# Nanobody mutations at a strand-and-loop site on dynein axonemal light chain 1

A surface that mixes exposed aromatic rings with serines and charged side chains poses two problems: a binder must cover the rings, and it must replace the water it strips from the polar groups. Such a site, on dynein axonemal light chain 1 from Hexamitidae, was the target for this nanobody series. All structures and effects on binding were computed rather than measured, each verdict reflecting how a structure prediction model rated the interface.

Target sequence: MSKATSCKDAIKAWAAKTGQKPEEAEVIKLFYQFPPIERMDASLSTLKGCVHLSLSSNNIDRIAGLNSLPNLKILSLGRNLIKRIEGLDGVKDTLEQLWISYNMIEKLAPLISLKRLRCLFIGNNLIASFGEVERLAELPDLQELVLIGNPLHQQHASTGNWRREVVRRLPGLKKLDGLPVTDDDRE

Starting nanobody: QVQLQESGGGLVQAGGSLRLSCAASGRPISYLGFGWYRQAPGKEREFVATINHYGSTNYADSVKGRFTISRDNAKNTVYLQMNSLKPEDTAVYYCAASDDELGYTIRSERWLDYWGQGTQVTVSS

Co-folded model of the target and the binder:
Amino acid sequence: MSKATSCKDAIKAWAAKTGQKPEEAEVIKLFYQFPPIERMDASLSTLKGCVHLSLSSNNIDRIAGLNSLPNLKILSLGRNLIKRIEGLDGVKDTLEQLWISYNMIEKLAPLISLKRLRCLFIGNNLIASFGEVERLAELPDLQELVLIGNPLHQQHASTGNWRREVVRRLPGLKKLDGLPVTDDDRE
Amino acid sequence: QVQLQESGGGLVQAGGSLRLSCAASGRPISYLGFGWYRQAPGKEREFVATINHYGSTNYADSVKGRFTISRDNAKNTVYLQMNSLKPEDTAVYYCAASDDELGYTIRSERWLDYWGQGTQVTVSS
Repeated sequence: MSKATSCKDAIKAWAAKTGQKPEEAEVIKLFYQFPPIERMDASLSTLKGCVHLSLSSNNIDRIAGLNSLPNLKILSLGRNLIKRIEGLDGVKDTLEQLWISYNMIEKLAPLISLKRLRCLFIGNNLIASFGEVERLAELPDLQELVLIGNPLHQQHASTGNWRREVVRRLPGLKKLDGLPVTDDDRE
Repeated sequence: QVQLQESGGGLVQAGGSLRLSCAASGRPISYLGFGWYRQAPGKEREFVATINHYGSTNYADSVKGRFTISRDNAKNTVYLQMNSLKPEDTAVYYCAASDDELGYTIRSERWLDYWGQGTQVTVSS
């Protein structure tokens, strides 16, 4: 019976492969483990120098273990099994980018505490209403957003007004779904 | 693991066209982002184009309007169509891919996890 790769073992393997000390490294990529990581745990908080942490393409269903990451600016959790945004209080003062596409997230309200957040990639989740998108207006620095592939996008993709509907609610946005916001989007 | 193999390079006269292919093996590409990068002799490697797994593209200013990146997930292949080629486009072209999310703005090599061996493109005047 195959066991999930623990965060501790993934970090150890990463250190052996790269020759770097995990506690000092700024970029740590633990994506696509075999067998996949299922649980984020406290070993992640040993990564004190980490600016960019990737755990994408695993089987993580709960955000945890991030209580003491004082330098974290970029967190990648794409292609996991996450249903709720949670467990980010320990990084809320530093986190600038959250890449969390291909999960099962429906609610965006928990993100409003991430006051440094500049980029949110949350494509192919389960966001179904502009009421959730409107919550993102509370993020003072948000400039870049990916929402393509959510039910909300699918509902509006054929009407030709998708970009205008998002930008009207988020007028400070600079890029949507990988493309710069234009004057046409601001009508 | 993902292996990338470029093809389609060669010698072409200025004003001509070439189509580069990047065949991926190991698994389906539907969850990967891709980019093309190039390195001329004596220069640092530079961004050319990216395409994410949503199909959104981004281009360097120097190639915008002349080059088109595309993907065919059924053939597990990414393409770079290069039109109106100039001698300045002479370089080794590299295909690269990311297992992480590759958003619209990722231009830096540090985000790419897999690299091909490169294919030479030479544009004669």

Numbering is sequential along each chain. Each design was built from and compared with the template, the best design up to that point, beginning with the starting nanobody.

Design 1. E101→W and D113→L replaced two CDR3 acids. E101 had lain against target W99 and F121 and hydrogen-bonded to target S101, while D113 had formed a salt bridge with target K29 and touched F31. Predicted binding was weaker, and the nanobody could not be placed reliably. Losing the polar partners may have hurt, but neither mutation could be blamed alone.

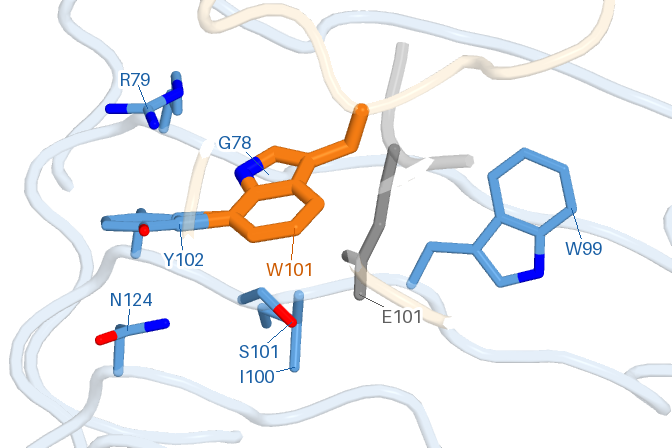
E101→W near target W99, S101 and Y102, with the old side chain gray, the new one orange and target residues blue. These views use one predicted model apiece and draw its polar contacts as dashes; the text goes by what most predictions agree on, which may be fewer bonds.

Design 2. Y54→S in CDR2 was paired with Y114→V in CDR3. Y54 had rested on target V146 and I148, whereas Y114 had only grazed target F31. The pair was inferior by the score and gave no dependable pose. Removing a ring from the aliphatic patch was a plausible cause, though not an isolated one.

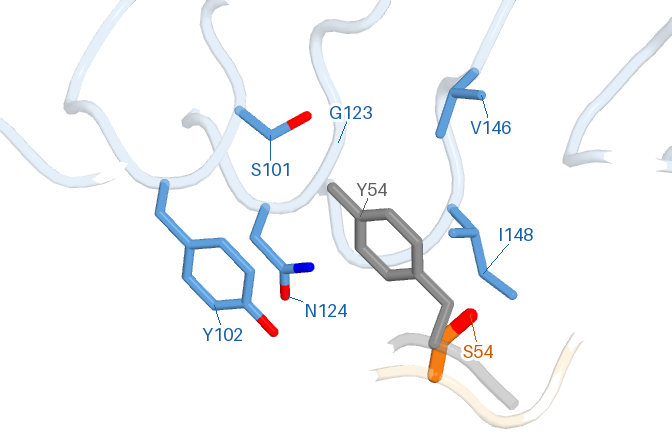
Y54→S, overlaid on the template's pose, near target S101, V146 and I148.

Design 3. I106→M changed a CDR3 residue that had leaned on target W99. Predicted binding weakened. The placement was too uncertain to reveal new contacts, but flexible methionine may have fitted the indole less well than branched isoleucine.

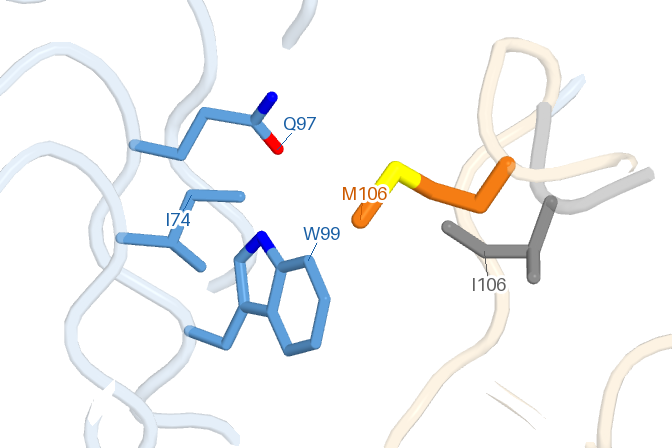
I106→M with target I74, Q97 and W99.

Design 4. Y104→S shortened a CDR3 side chain that had hydrogen-bonded to target E144 and pressed against both it and K175. This design was superior by the score and became the template. Serine kept a hydrogen bond to E144 without the ring's packing, suggesting that a compact hydroxyl suited this charged spot better than a bulky phenol.

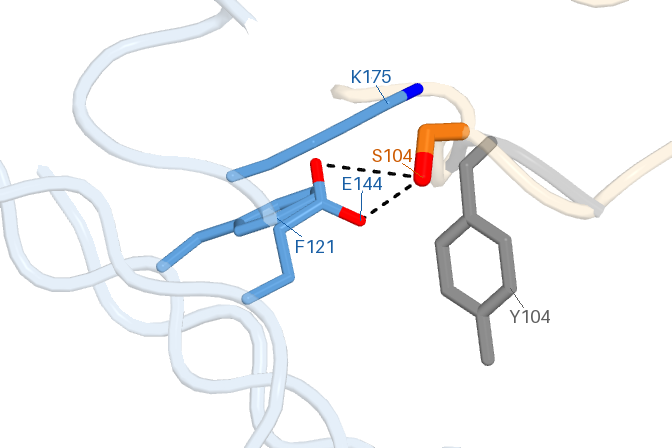
Y104→S near target F121, E144 and K175, with the old binder overlaid on the new pose.

Design 5. W111→F reduced a CDR3 ring that had contacted target V27, H52 and W99, while its backbone bonded to target K29. Predicted binding was about unchanged, so the template stayed. Phenylalanine retained only the H52 contact and the K29 bond, and backbone bonds from binder D99 to target R79 and binder R110 to target K29 disappeared. The contacts did not explain why these losses were tolerated.

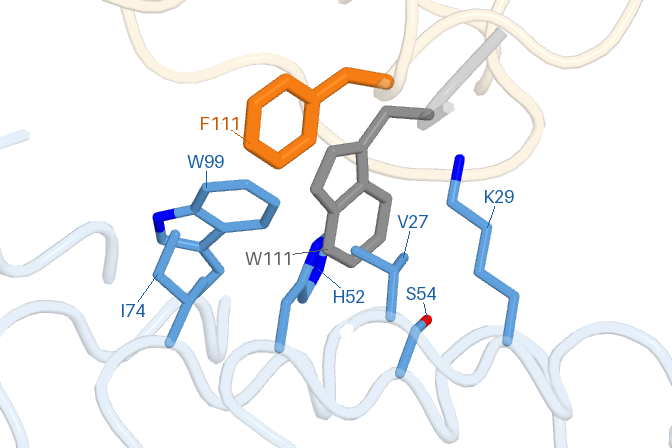
W111→F among target V27, K29, H52 and W99.

Design 6. D99→F replaced a CDR3 aspartate that had sat against target F31, its backbone bonded to target R79. The result was inferior by the score. Phenylalanine reached target F31 and Y32, but the R79 bond vanished, as did the bond from binder R110 to target K29. Design 5 had tolerated those same losses, so the cost may instead have come from exchanging a small acid for a hydrophobe.

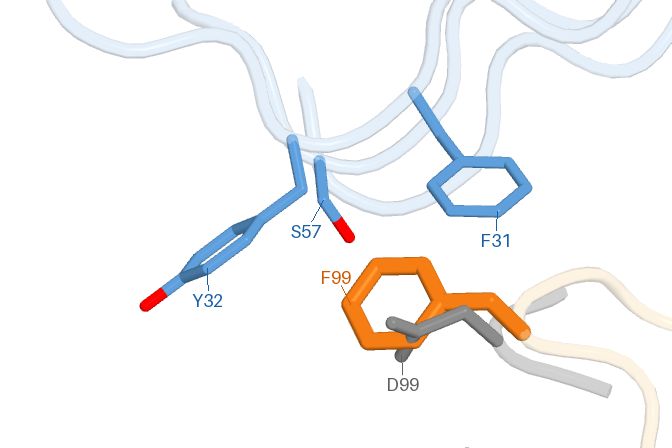
D99→F beside target F31, Y32 and S57.

Design 7. Y54→H came with D99→I. In this template, Y54 had covered target V146 and I148 and hydrogen-bonded to target S101, and D99 had engaged target F31 and R79. Predicted binding was weaker. Isoleucine preserved the aspartate's contacts, while histidine kept the packing but missed S101. The lost hydroxyl, the lost charge or both could have been responsible.

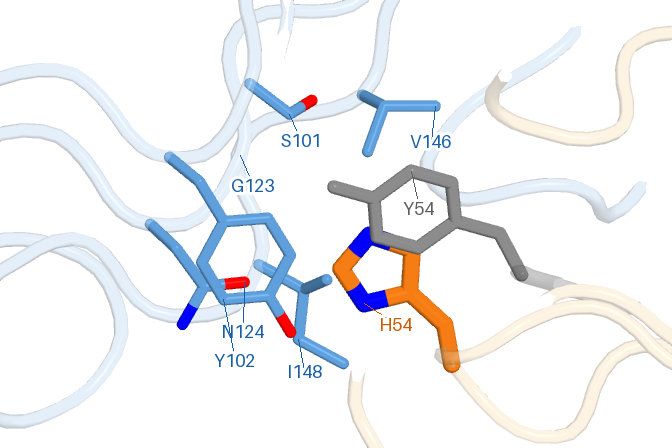
Y54→H with target S101, V146 and I148.

Design 8. S56→N in CDR2 accompanied T105→S in CDR3. Binder S56 had touched target G178, and T105 had hydrogen-bonded to target Q97. The design was comparable by the score and was not kept. Asparagine bonded to the backbone of target D177, while the new serine left Q97 and merely brushed target K175. Binder R27 gained a bond to target S57, but binder Y31 and I106 lost their packing on target Y102 and W99, respectively. Gains and losses perhaps cancelled.

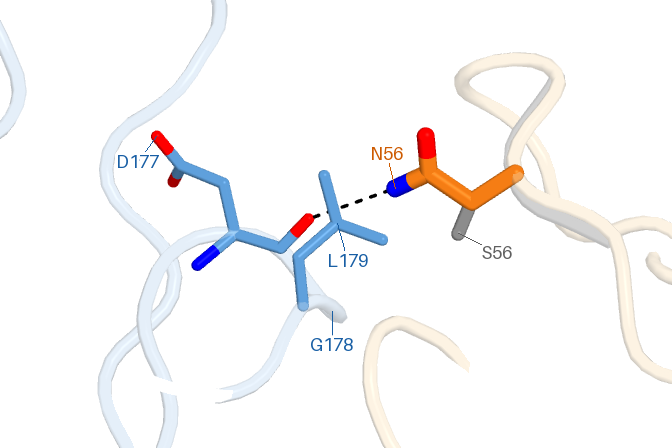
S56→N near target D177, G178 and L179, with the old binder overlaid on the new pose.

Design 9. L102→Y put a ring where a CDR3 leucine had only skimmed target W99. Predicted binding held about level, and leucine stayed in the template. Tyrosine made fuller contact with W99, but binder R110 lost its backbone bond to target K29. Added bulk appeared acceptable here without being useful.

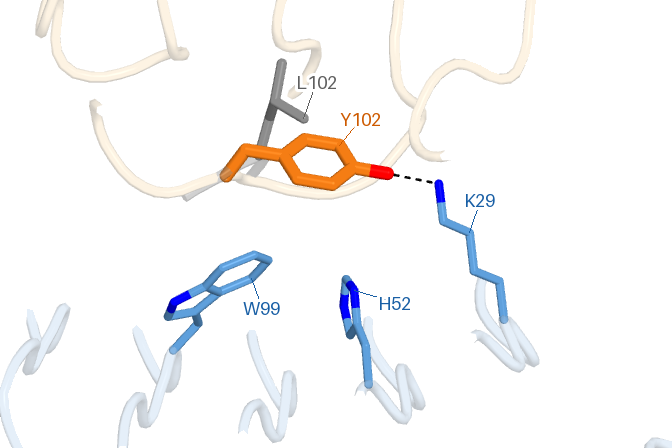
L102→Y with target K29, H52 and W99.

Design 10. H53→P in CDR2 was combined with G103→S in CDR3. Both old residues had made only glancing contact, H53 with target Y102 and G103 with target Q97, W99 and F121. Predicted binding was far stronger, and both mutations entered the template. Serine hydrogen-bonded to Q97 and settled against W99 and F121, whereas proline made no persistent contact. Binder Y54 gained packing on target F121 and binder D113 on target K29, although binder R110 lost its K29 bond. Serine may have filled a gap and proline may have stiffened CDR2, but their contributions were not separated.

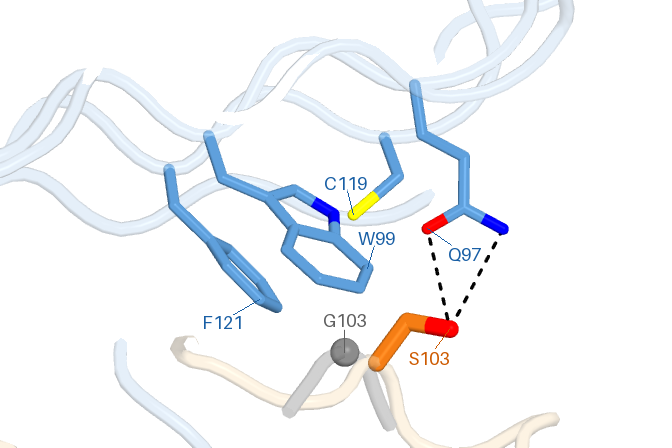
G103→S among target Q97, W99 and F121.

Design 11. N52→Y and Y54→D both altered CDR2. N52 had lightly touched target F121 and E144, while Y54 had bonded to target S101 and covered F121, V146 and I148. This design was far inferior by the score, with no trustworthy pose. A carboxylate would probably be costly to bury on that hydrophobic patch, though crowding by the new tyrosine was also possible.

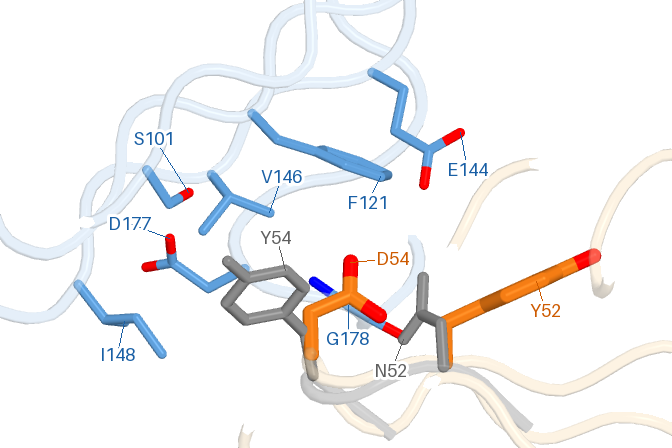
Y54→D and N52→Y, overlaid on the template's pose, near target F121, E144, V146 and I148.

Design 12. E101→H replaced the glutamate that had stretched along target W99 and F121 and bonded to target S101. Predicted binding was much weaker. Histidine still met both rings but lacked the hydrogen bond, and binder Y54 lost its hold on F121. Glutamate probably suited this position because its methylenes could cover aromatic surface while its tip accepted a bond.

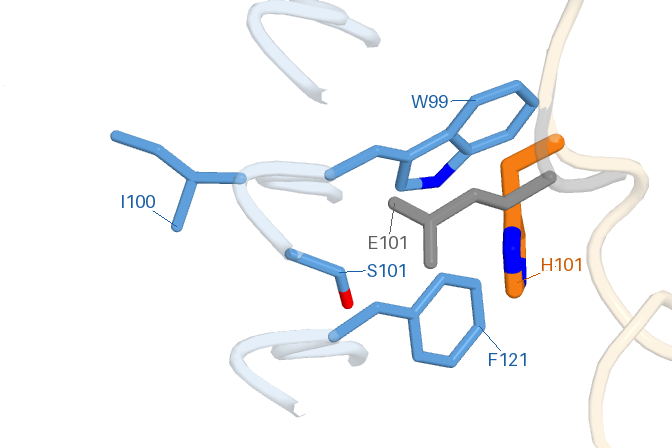
E101→H with target W99, S101 and F121.

Design 13. L102→V trimmed a leucine that had made only marginal contact with target W99 and F121. By the score, it was far inferior. Valine's own contacts were just as faint, but neighbouring binder S103 lost its bond to target Q97 and its packing on F121. Unlike leucine or the tyrosine tolerated earlier, valine branches next to the backbone, which may have distorted the loop.

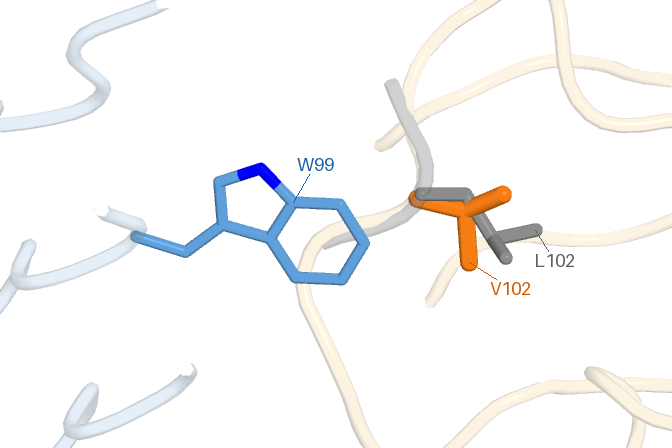
L102→V beside target W99.

Design 14. I106→S placed a small polar residue where isoleucine had rested on target W99. Predicted binding became far weaker. Serine found no lasting contact, binder S103 came off W99, and binder D100 lost its bond to target S56. Together with design 3, this suggested that isoleucine's shape, as well as its hydrophobicity, braced CDR3.

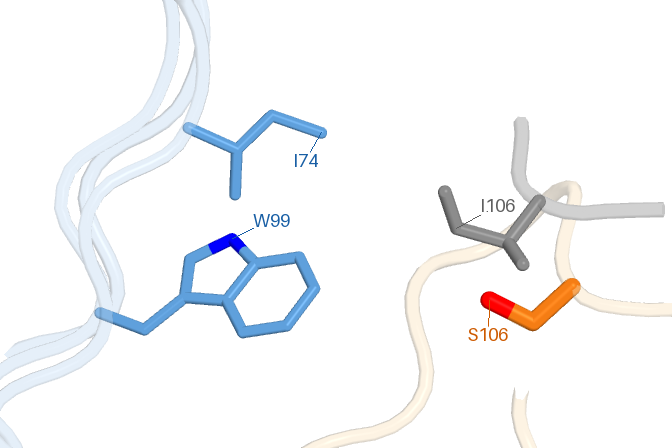
I106→S with target I74 and W99.

Design 15. L102→F was joined by S104→G. L102 had grazed target W99 and F121, and S104 had hydrogen-bonded to target E144 and K175. The combination was far inferior by the score. Neither new residue held a steady contact, and binder S103 lost its packing on W99, although binder E101 gained a bond to the backbone of target S101. Since an earlier template had accepted a ring at 102, glycine's flexibility and missing hydroxyl were the likelier, but unproven, cause.

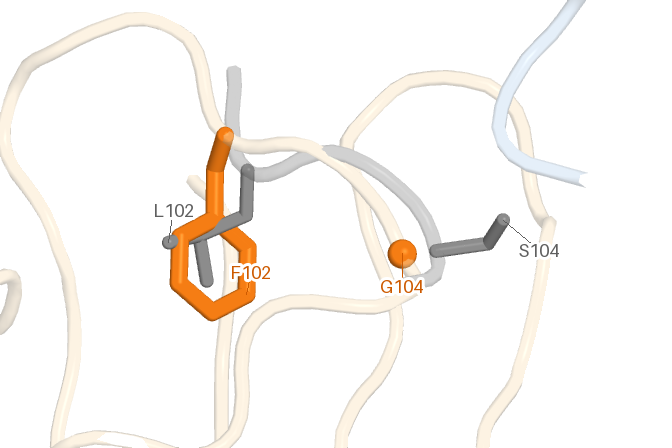
S104→G and L102→F, with the old binder overlaid on the new pose and no target residue close enough to draw.

Design 16. E101→I substituted a hydrocarbon for the glutamate that had contacted target W99, F121 and S101. Predicted binding was far weaker. Isoleucine kept only F121, and binder Y54 lost its packing on that ring. As with histidine, the replacement apparently could not combine glutamate's reach with its hydrogen bond.

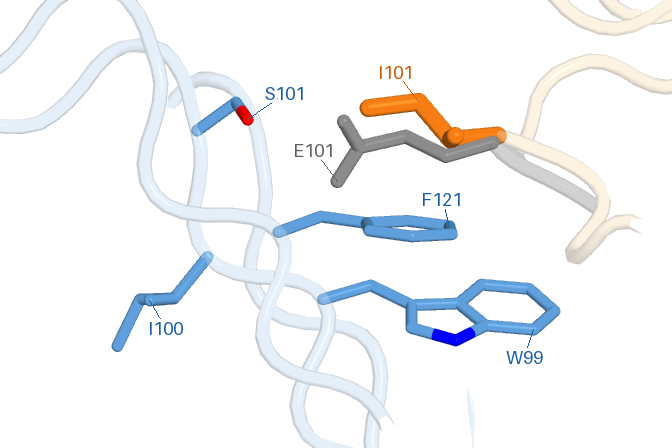
E101→I with target W99, S101 and F121.

Design 17. W111→F was made on the template carrying P53 and S103. Here W111 had touched target V27 and H52 and bonded through its backbone to K29, but no longer lay on target W99. The design was superior by the score and became the template. Phenylalanine kept those contacts and added target I74. Target K29 gained a hydrogen bond with binder S98 and a salt bridge with binder D100, and the backbone of binder S104 bonded to target E144. The contrast with design 5 suggested that the smaller ring helped only once the intervening mutations had reseated the loop.

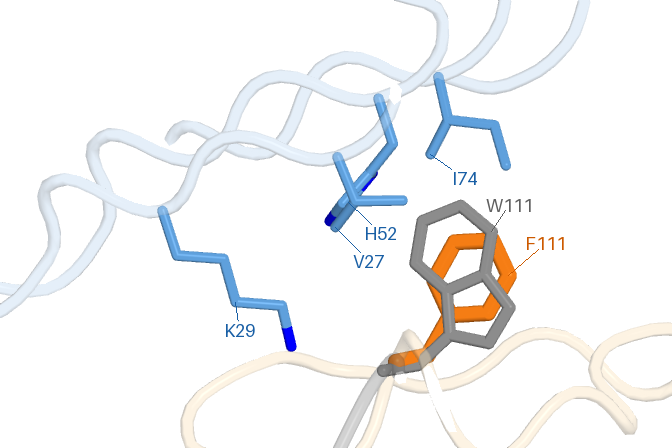
W111→F among target V27, K29, H52 and I74.

Design 17 was the best overall. It carried H53→P, G103→S, Y104→S and W111→F, with a confidently modelled interface and far stronger predicted binding than the start.

Final nanobody: QVQLQESGGGLVQAGGSLRLSCAASGRPISYLGFGWYRQAPGKEREFVATINPYGSTNYADSVKGRFTISRDNAKNTVYLQMNSLKPEDTAVYYCAASDDELSSTIRSERFLDYWGQGTQVTVSS

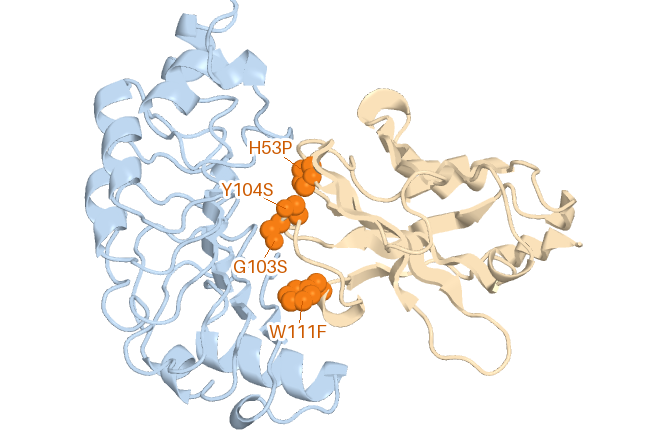
The final complex, with the target pale blue, the binder pale orange and side chains that differ from the start as orange spheres.

The predictions favored a CDR3 that covered target W99 and F121 while satisfying the polar groups around them. On the binder, that meant glutamate at 101, isoleucine at 106, and small hydroxyl side chains at 103 and 104 for target Q97 and E144, with S103 tested only alongside P53. Phenylalanine was preferred at 111 in that background. In CDR2, tyrosine at 54 covered target V146 and I148 and reached target S101. Binder D100 and D113 paired with target K29, though neither was varied alone.

The predictions disfavored hydrophobic replacements for binder D99 or E101, histidine at 101, valine at 102, and methionine or serine at 106. Designs that gave up Y54 or the hydroxyl at 104 also fared worse, always in company with another mutation.